Stepwise redesign of a nanobody against an Actinomadura carrier domain

The target is a carrier domain-containing protein from Actinomadura, and the chain used here may be only one domain of it: MTGDVVLETLRRIVADSHGEVPEITADSRFADLEIDSLVLLELSVVLERACGVKIFEDELVDAGTARAVAALLRERSAVG
The binder is a nanobody of 112 residues, which started as: EVQLVESGGGLVQAGGSLRLSCVASGIEEPLELTAWYRQPPGNERDWVATIHGEETYYADSVKGRFTVSRDNAKNTLYLQMNSLEPEDTATYYCWDVYNDIWGQGTLVTVSS

In silico complex, binder last:
Amino acid sequence: MTGDVVLETLRRIVADSHGEVPEITADSRFADLEIDSLVLLELSVVLERACGVKIFEDELVDAGTARAVAALLRERSAVG
Amino acid sequence: EVQLVESGGGLVQAGGSLRLSCVASGIEEPLELTAWYRQPPGNERDWVATIHGEETYYADSVKGRFTVSRDNAKNTLYLQMNSLEPEDTATYYCWDVYNDIWGQGTLVTVSS
Repeated sequence: MTGDVVLETLRRIVADSHGEVPEITADSRFADLEIDSLVLLELSVVLERACGVKIFEDELVDAGTARAVAALLRERSAVG
Repeated sequence: EVQLVESGGGLVQAGGSLRLSCVASGIEEPLELTAWYRQPPGNERDWVATIHGEETYYADSVKGRFTVSRDNAKNTLYLQMNSLEPEDTATYYCWDVYNDIWGQGTLVTVSS
């Protein structure tokens, strides 16, 4: 099943750094998942390199969920 | 042991077309997030296009001219390049984003 690029990327970053992935859904809040700033920084880097859209770490924190980040990604991809 | 091999590069005149291929080996299922980059002579690698599932993303400089696609049965990523311009001259690389693996590159030269 093809997942959203933000959610799939986040799951993979967490798996690489923690060994196992807790249940992460599009509506899971980053604050509740104990996702640290290094994970969010890496997510920012991957999205820029793979999708051509820069979303800064503080914007990821403010968005708070993968669904909100995916909405940002879509919005900025459509405008550029 | 994941390996990516690009092919299909060559010399083409401006206005022409080429299709590049990137074959992945050492995996059981197709790569989920795969991108094309290019490195013009004497310059840095620039992002070109990306495919994730059925979603595609393109750099502004190639929108409308290039199309990325994937054949999951062959573990192959394609880049169809139309209306080529001399500034498209570069070595083109495919990149498996999640495994951070790059192919060796294939050279595209567009003559005016």

Residues are numbered sequentially along each chain as shown. Carrier domains are small helical proteins that ferry tethered intermediates between enzymes. The site combines helical residues (V5, E8, T9, R12, V46, R49, A50, C51, L73 and S77) with loop residues G3, D4, G52 and G80. Its middle is small and greasy, around V5, A50 and C51, with the acids D4 and E8 on one side and the bases R12 and R49 close by.

In the starting model, the binder's framework residues Y37 and W47 hydrogen-bonded to the target's backbone at R49 and A50, and W47 also covered A50, C51 and G52. From CDR1, L33 rested on V5 and A50. CDR2 supplied T50, H52 and Y57, while CDR3 supplied W95, V97 and Y98. Two binder acids sat near target acids, E32 by E8 and E55 by D4. All structures and binding effects described here were computed from models of the interface; none was measured at the bench.

Step 1 joined two mutations, T50V/Y98D. The binder's T50, in CDR2, hydrogen-bonded to the backbone of the target's A50 and packed against that residue. Y98, in CDR3, lay against E8, T9 and R12 and hydrogen-bonded to T9. Bearing T50V/Y98D, the binder was predicted to bind far less strongly, and the start remained the running best. The model gave no dependable pose. Valine cannot replace threonine's hydrogen bond, and aspartate brings a negative charge near E8; either may have contributed.

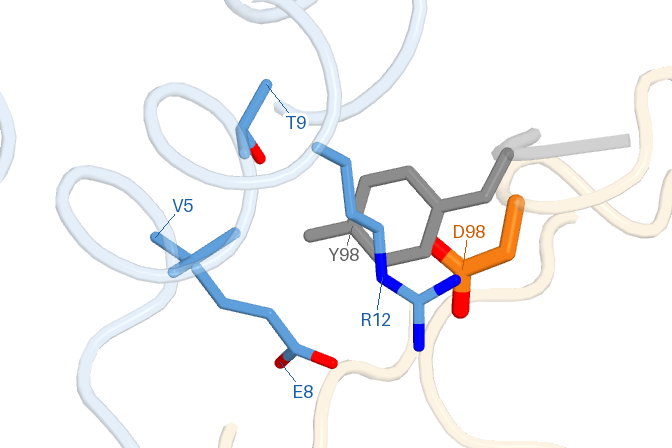
Y98D, with the old side chain in gray and the new one in orange, laid onto the earlier design's pose near the target's V5, E8, T9 and R12 in blue. These views use one predicted model apiece and draw its polar contacts as dashes; only those that persist from model to model count as bonds in the text.

Step 2 tried H52Y/E55W, both in CDR2. H52 packed on the target's D4 and V5 and hydrogen-bonded to E8, while E55 sat near D4, acid beside acid. The H52Y/E55W variant showed much reduced predicted binding, so neither mutation was kept. No trustworthy placement emerged. Two bulky aromatic rings may have been too much for this stretch, though the pair cannot be separated.

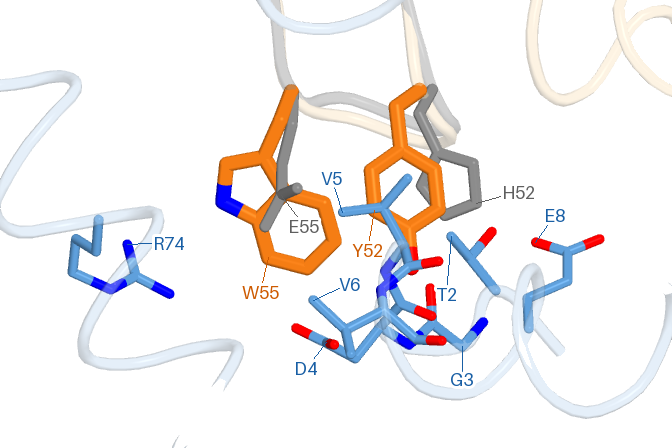
H52Y and E55W laid onto the earlier design's pose, with target residues including G3, D4, V5, E8 and R74.

Step 3 combined T50V with a different change at 98, giving T50V/Y98F. The original residues made the contacts described in step 1. Adding T50V/Y98F was predicted to make binding much weaker, and the start still stood. Again the pose could not be trusted. Both mutations remove a hydroxyl group that had been hydrogen-bonding, so lost polar contacts are a plausible cause, but the blame cannot be divided.

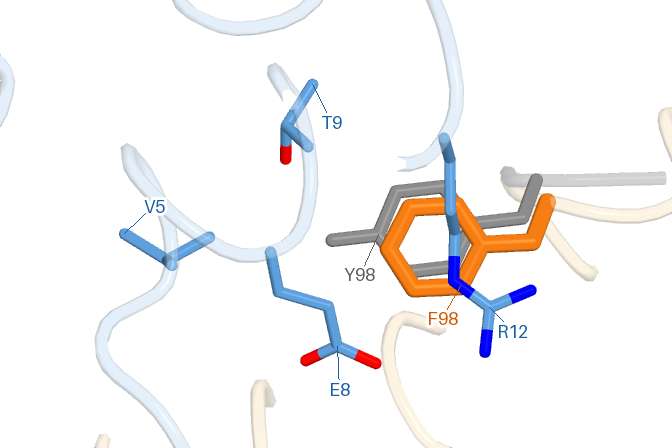
Y98F laid onto the earlier design's pose, with the target's V5, E8, T9 and R12.

Step 4 made a single mutation in CDR1, L33F, where the leucine rested on the target's V5 and A50. Predicted binding after L33F was better than that of the running best, and F33 was carried forward. The phenylalanine covered the same two residues, while E32 gained a hydrogen bond to T2 and N99 one to R12. The larger, aromatic side chain probably suits this greasy patch better.

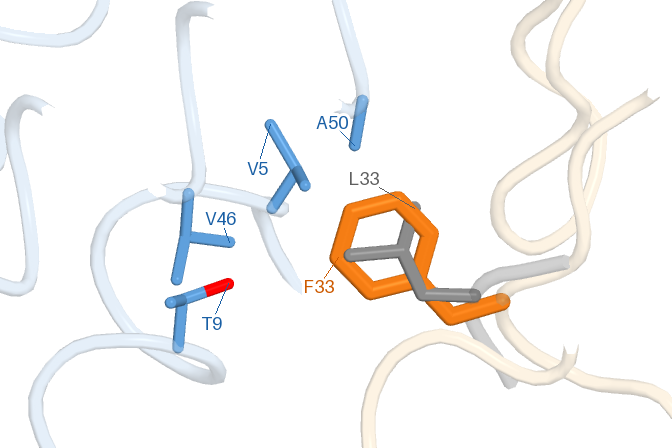
L33F beside the target's V5, T9, V46 and A50.

Step 5 placed E54D/D100Y on the F33 design. E54, in CDR2, only grazed the target's T2, and D100, in CDR3, had a similarly slight contact with R49. The predicted binding verdict for E54D/D100Y was a large worsening, and the running best was unchanged. The pose was unreliable. Tyrosine at 100 removes a negative charge near R49, which may have hurt, but the contacts were too slight to account for so large a loss.

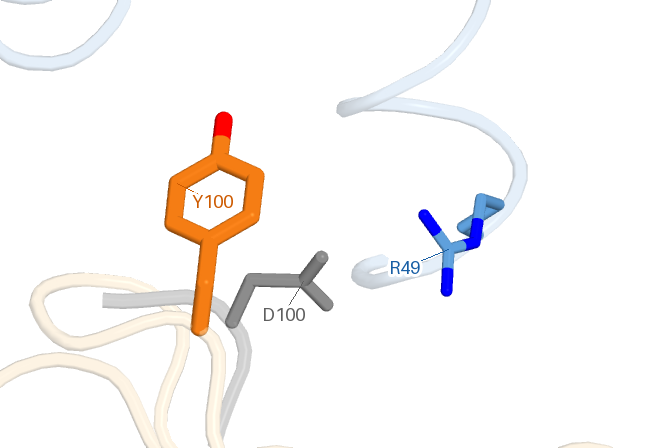
D100Y laid onto the earlier design's pose, near the target's R49.

Step 6 tested F33Y/E54I. F33 lay on the target's V5 and A50, and E54 lightly touched T2. Bearing F33Y/E54I, the binder was predicted to bind far less strongly, and both residues stayed as they were. No reliable pose came back. Tyrosine would bring a polar hydroxyl to a greasy patch, a possible cause, although E54I may share the blame.

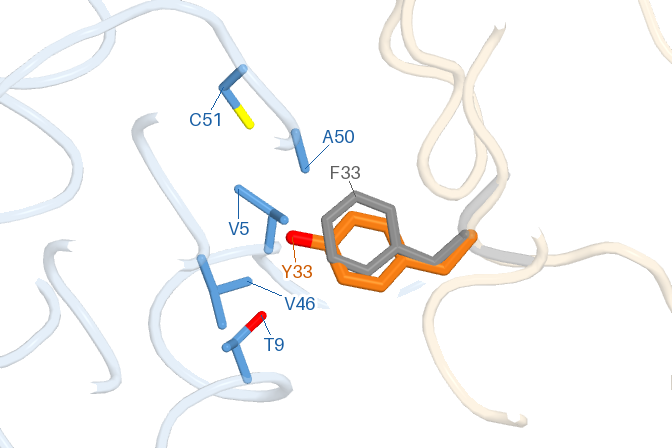
F33Y laid onto the earlier design's pose, among the target's V5, T9, V46, A50 and C51.

Step 7 changed one CDR2 residue, Y57M. The tyrosine packed on the target's C51. The Y57M variant showed reduced predicted binding and was not kept. Methionine still covered C51, and H52 gained packing on D4, but the hydrogen bonds from E32 to T2 and from N99 to R12 disappeared. The flexible methionine may hold the surroundings less firmly than an aromatic ring.

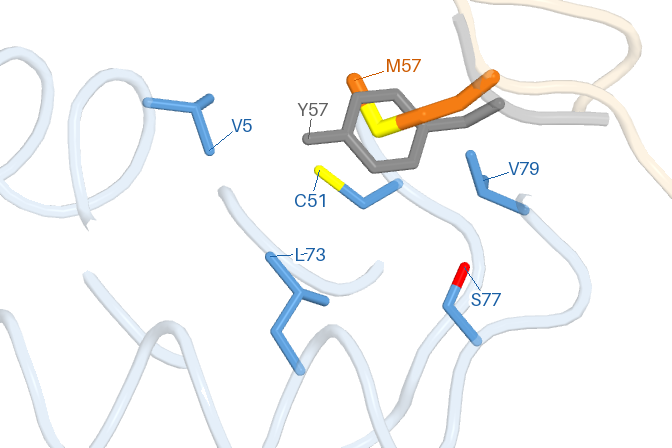
Y57M with nearby target residues V5, C51, L73, S77 and V79.

Step 8 paired E32M with Y98F. By now E32 packed on and hydrogen-bonded to the target's T2. Y98 packed on T9 and R12, hydrogen-bonded to T9, and made a further hydrogen bond to R12 through its own backbone. Adding E32M/Y98F was predicted to make binding tighter, and both mutations were carried forward. M32 had no lasting contact, whereas F98 packed on E8, T9 and R12 and kept the backbone bond to R12; the bond from N99 to R12 was lost. Removing an acid near E8 and adding a greasier ring could each have helped, but their shares are unknown.

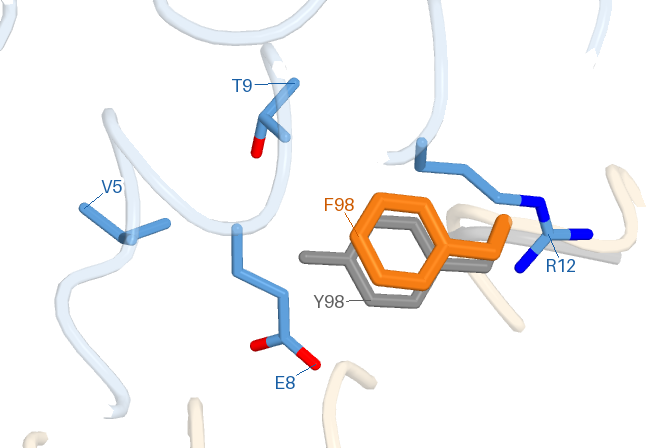
Y98F alongside the target's V5, E8, T9 and R12.

Step 9 put Y57M on this new running best, where Y57 still packed on the target's C51. Predicted binding after Y57M was worse than that of the running best, so the tyrosine stayed. Methionine touched M1 as well as C51, but the binder's W47 lost its packing on A50. As in step 7, keeping C51 covered was not enough, which suggests the aromatic ring itself matters.

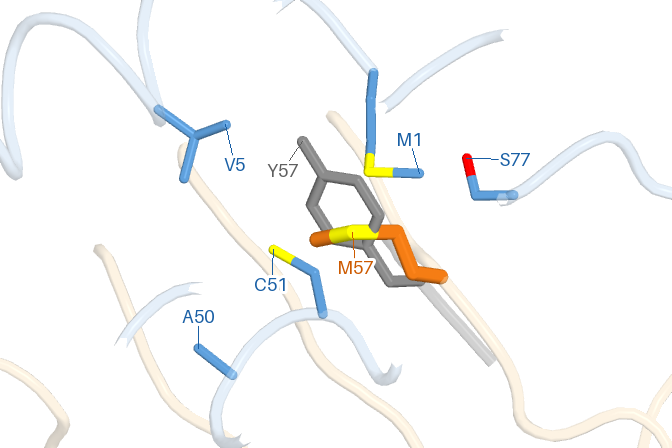
Y57M near the target's M1, V5, A50, C51 and S77.

Step 10 made the CDR2 mutation E55Q. In the running best, E55 had no lasting contact with the target. The predicted binding verdict for E55Q was steady, about level with the running best, and the mutation was not adopted. Glutamine made no lasting contact either, so the charge at this position seems to matter little.

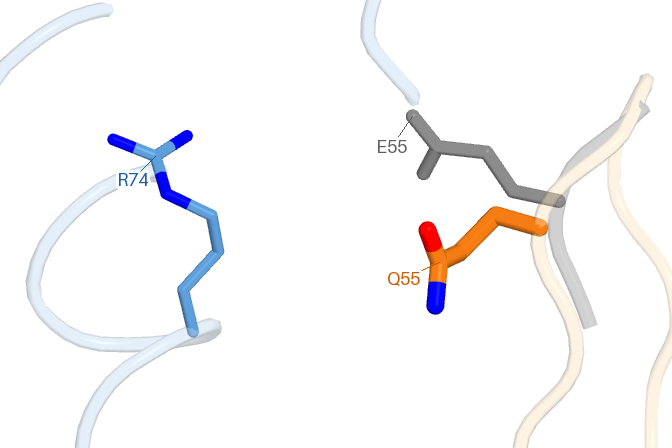
E55Q near the target's R74.

Step 11 tested H52V by itself. H52 packed on the target's G3, D4, V5 and E8 and hydrogen-bonded to E8 and to the backbone of G3. Bearing H52V, the binder was predicted to bind far less strongly, and H52 was retained. V52 shifted to T2 and V5, with a hydrogen bond from its backbone to T2. F33 now reached C51, and E55 reached T2 and R74. These new contacts evidently did not compensate, probably because valine's side chain cannot hydrogen-bond to E8.

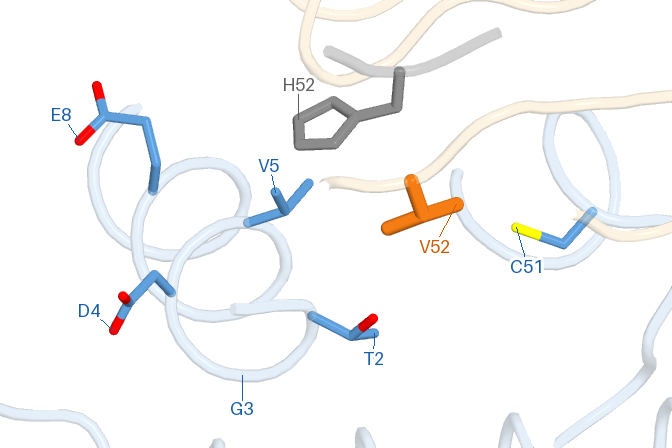
H52V among the target's T2, G3, D4, V5, E8 and C51.

Step 12 made the CDR1 mutation F33L, at the residue resting on the target's V5 and A50. The F33L variant showed much reduced predicted binding, and F33 stayed. Leucine still touched V5 and A50, and Y57 gained contact with S77, but W95 lost its packing on A50. In line with step 4, the smaller, non-aromatic side chain probably fills this patch less well.

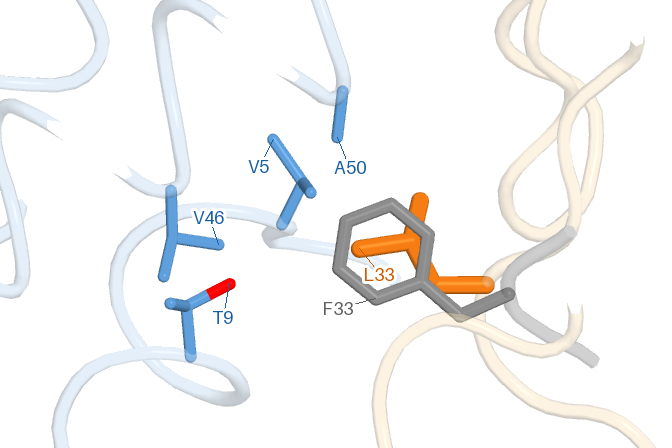
F33L beside the target's V5, T9, V46 and A50.

Step 13 introduced G53R in CDR2, where the glycine had no lasting contact with the target. Adding G53R was predicted to make binding tighter, and R53 was carried forward. The arginine packed on G3 and formed a salt bridge with E8. That pairing of opposite charges is the likely source of the gain.

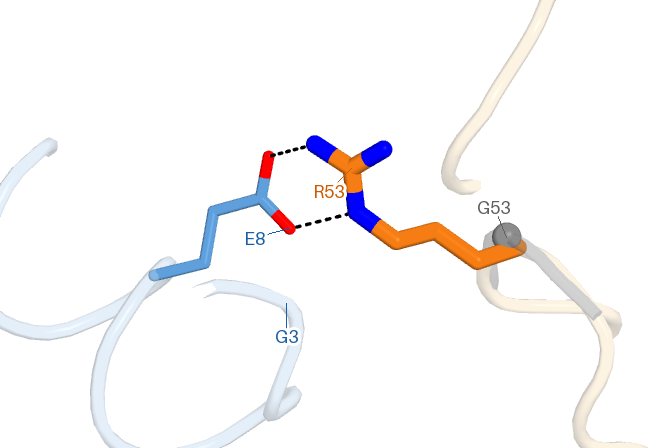
G53R near the target's G3 and E8.

Step 14 combined two CDR3 mutations, F98V/D100Y. F98 packed on the target's E8, T9 and R12 and hydrogen-bonded to R12 through its backbone, while D100 only brushed R49. Predicted binding after F98V/D100Y was far worse than that of the running best, and neither mutation was kept. The pose was not dependable. Valine offers much less surface than phenylalanine, though D100Y may also have done harm.

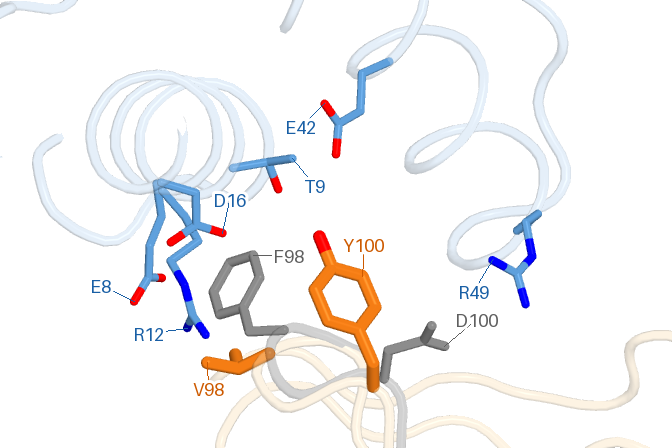
F98V and D100Y laid onto the earlier design's pose, with target residues including E8, T9, R12 and R49.

Step 15 tested R53Q, which replaced the arginine that packed on the target's G3 and paired with E8. The predicted binding verdict for R53Q was a worsening, and R53 stayed. Glutamine made only faint contact with D4 and E8, while E55 gained packing on M1. An uncharged side chain cannot form the salt bridge, the likeliest reason for the loss.

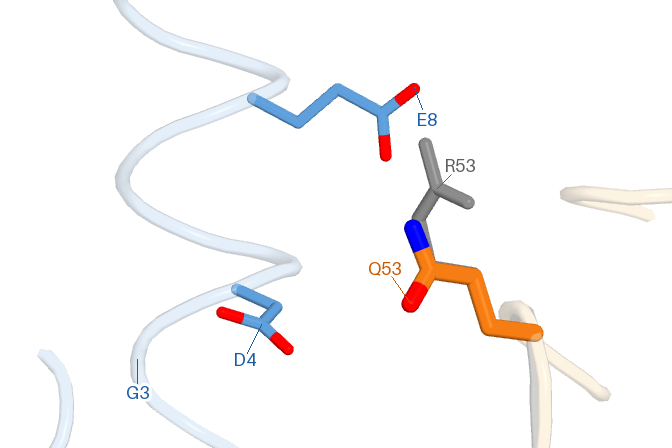
R53Q near the target's G3, D4 and E8.

Step 16 joined H52M to D100Q. H52 packed on the target's D4 and V5 and hydrogen-bonded to E8; D100 had its usual slight contact with R49. Bearing H52M/D100Q, the binder was predicted to bind far less strongly, and the running best held. No reliable pose was found. Methionine cannot replace histidine's hydrogen bond to E8, but the effect of D100Q cannot be separated out.

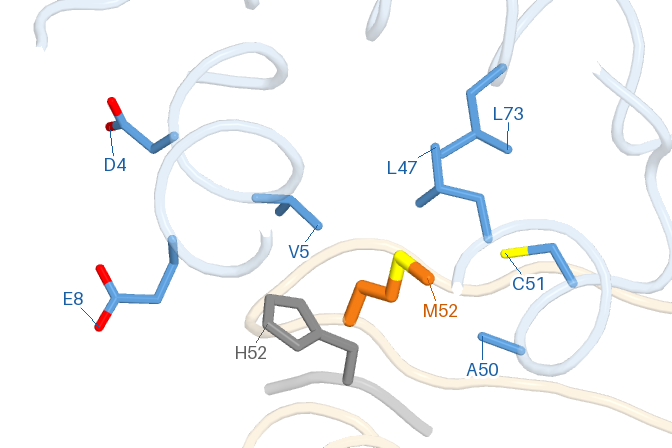
H52M with target residues including D4, V5, E8, A50 and C51.

Step 17 made the mutation R53Y, again at the residue that packed on the target's G3 and paired with E8. The R53Y variant showed reduced predicted binding and was not kept. Tyrosine still packed on G3, and H52 gained contact there, but the salt bridge was gone and F98 lost its backbone hydrogen bond to R12. Size and aromaticity apparently did not make up for the missing positive charge.

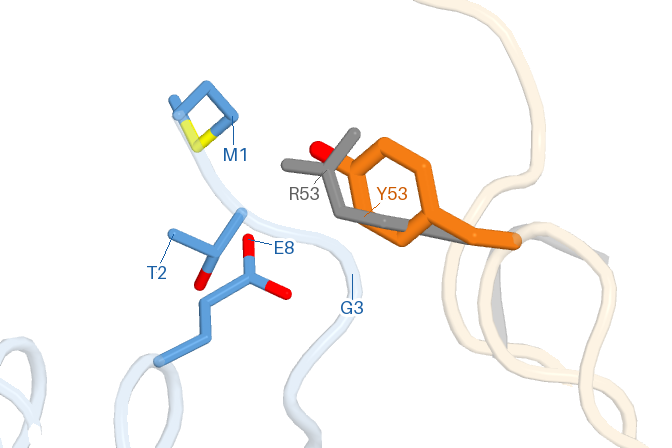
R53Y near the target's M1, T2, G3 and E8.

The best design was therefore the one from step 13, which carries E32M, L33F, G53R and Y98F and is predicted to bind far better than the start: EVQLVESGGGLVQAGGSLRLSCVASGIEEPLMFTAWYRQPPGNERDWVATIHREETYYADSVKGRFTVSRDNAKNTLYLQMNSLEPEDTATYYCWDVFNDIWGQGTLVTVSS

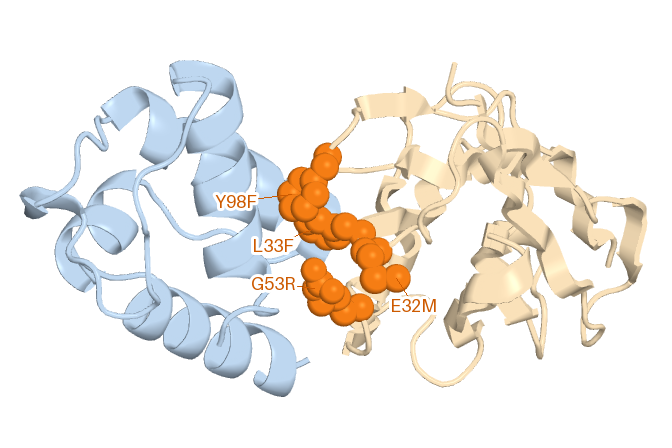
The whole final complex, with the target in pale blue, the binder in pale orange, and the side chains that differ from the start as orange spheres.

What the predictions favor is a binder with a greasy, partly aromatic center and a well-placed positive charge at its edge. Against V5 and A50, position 33 wants phenylalanine: leucine was worse in both single-mutation comparisons, and tyrosine failed, though alongside E54I. Position 57 wants tyrosine over C51, since methionine lost twice while keeping that contact. Position 98 seems to want an aromatic side chain against E8, T9 and R12. Phenylalanine did well beside E32M, while aspartate and valine failed, each with a partner mutation.

The acidic side calls for complementary chemistry. Position 53 wants arginine to pair with E8; glycine, glutamine and tyrosine all ranked below it. Position 52 wants histidine, which hydrogen-bonds to E8. Valine alone cost a great deal there, and tyrosine and methionine failed in pairs. At position 50, threonine looks worth keeping for its bond to the backbone of A50: T50V was present in two large losses, one of them with the same Y98F that later appeared in an improved pair. That is suggestive, not proof.

Y37, W47, W95, V97 and N99 also contribute contacts in the final model but were never varied, so their preferences remain untested. Position 55 tolerated glutamine. Changes at 54 and 100 always coincided with large predicted losses, but never alone, so leaving them as they are is a precaution and not an established rule. Above all, the predictions advise against trading the aromatic rings at 33 and 57 for flexible or smaller side chains, and against giving up the polar or charged partners of E8.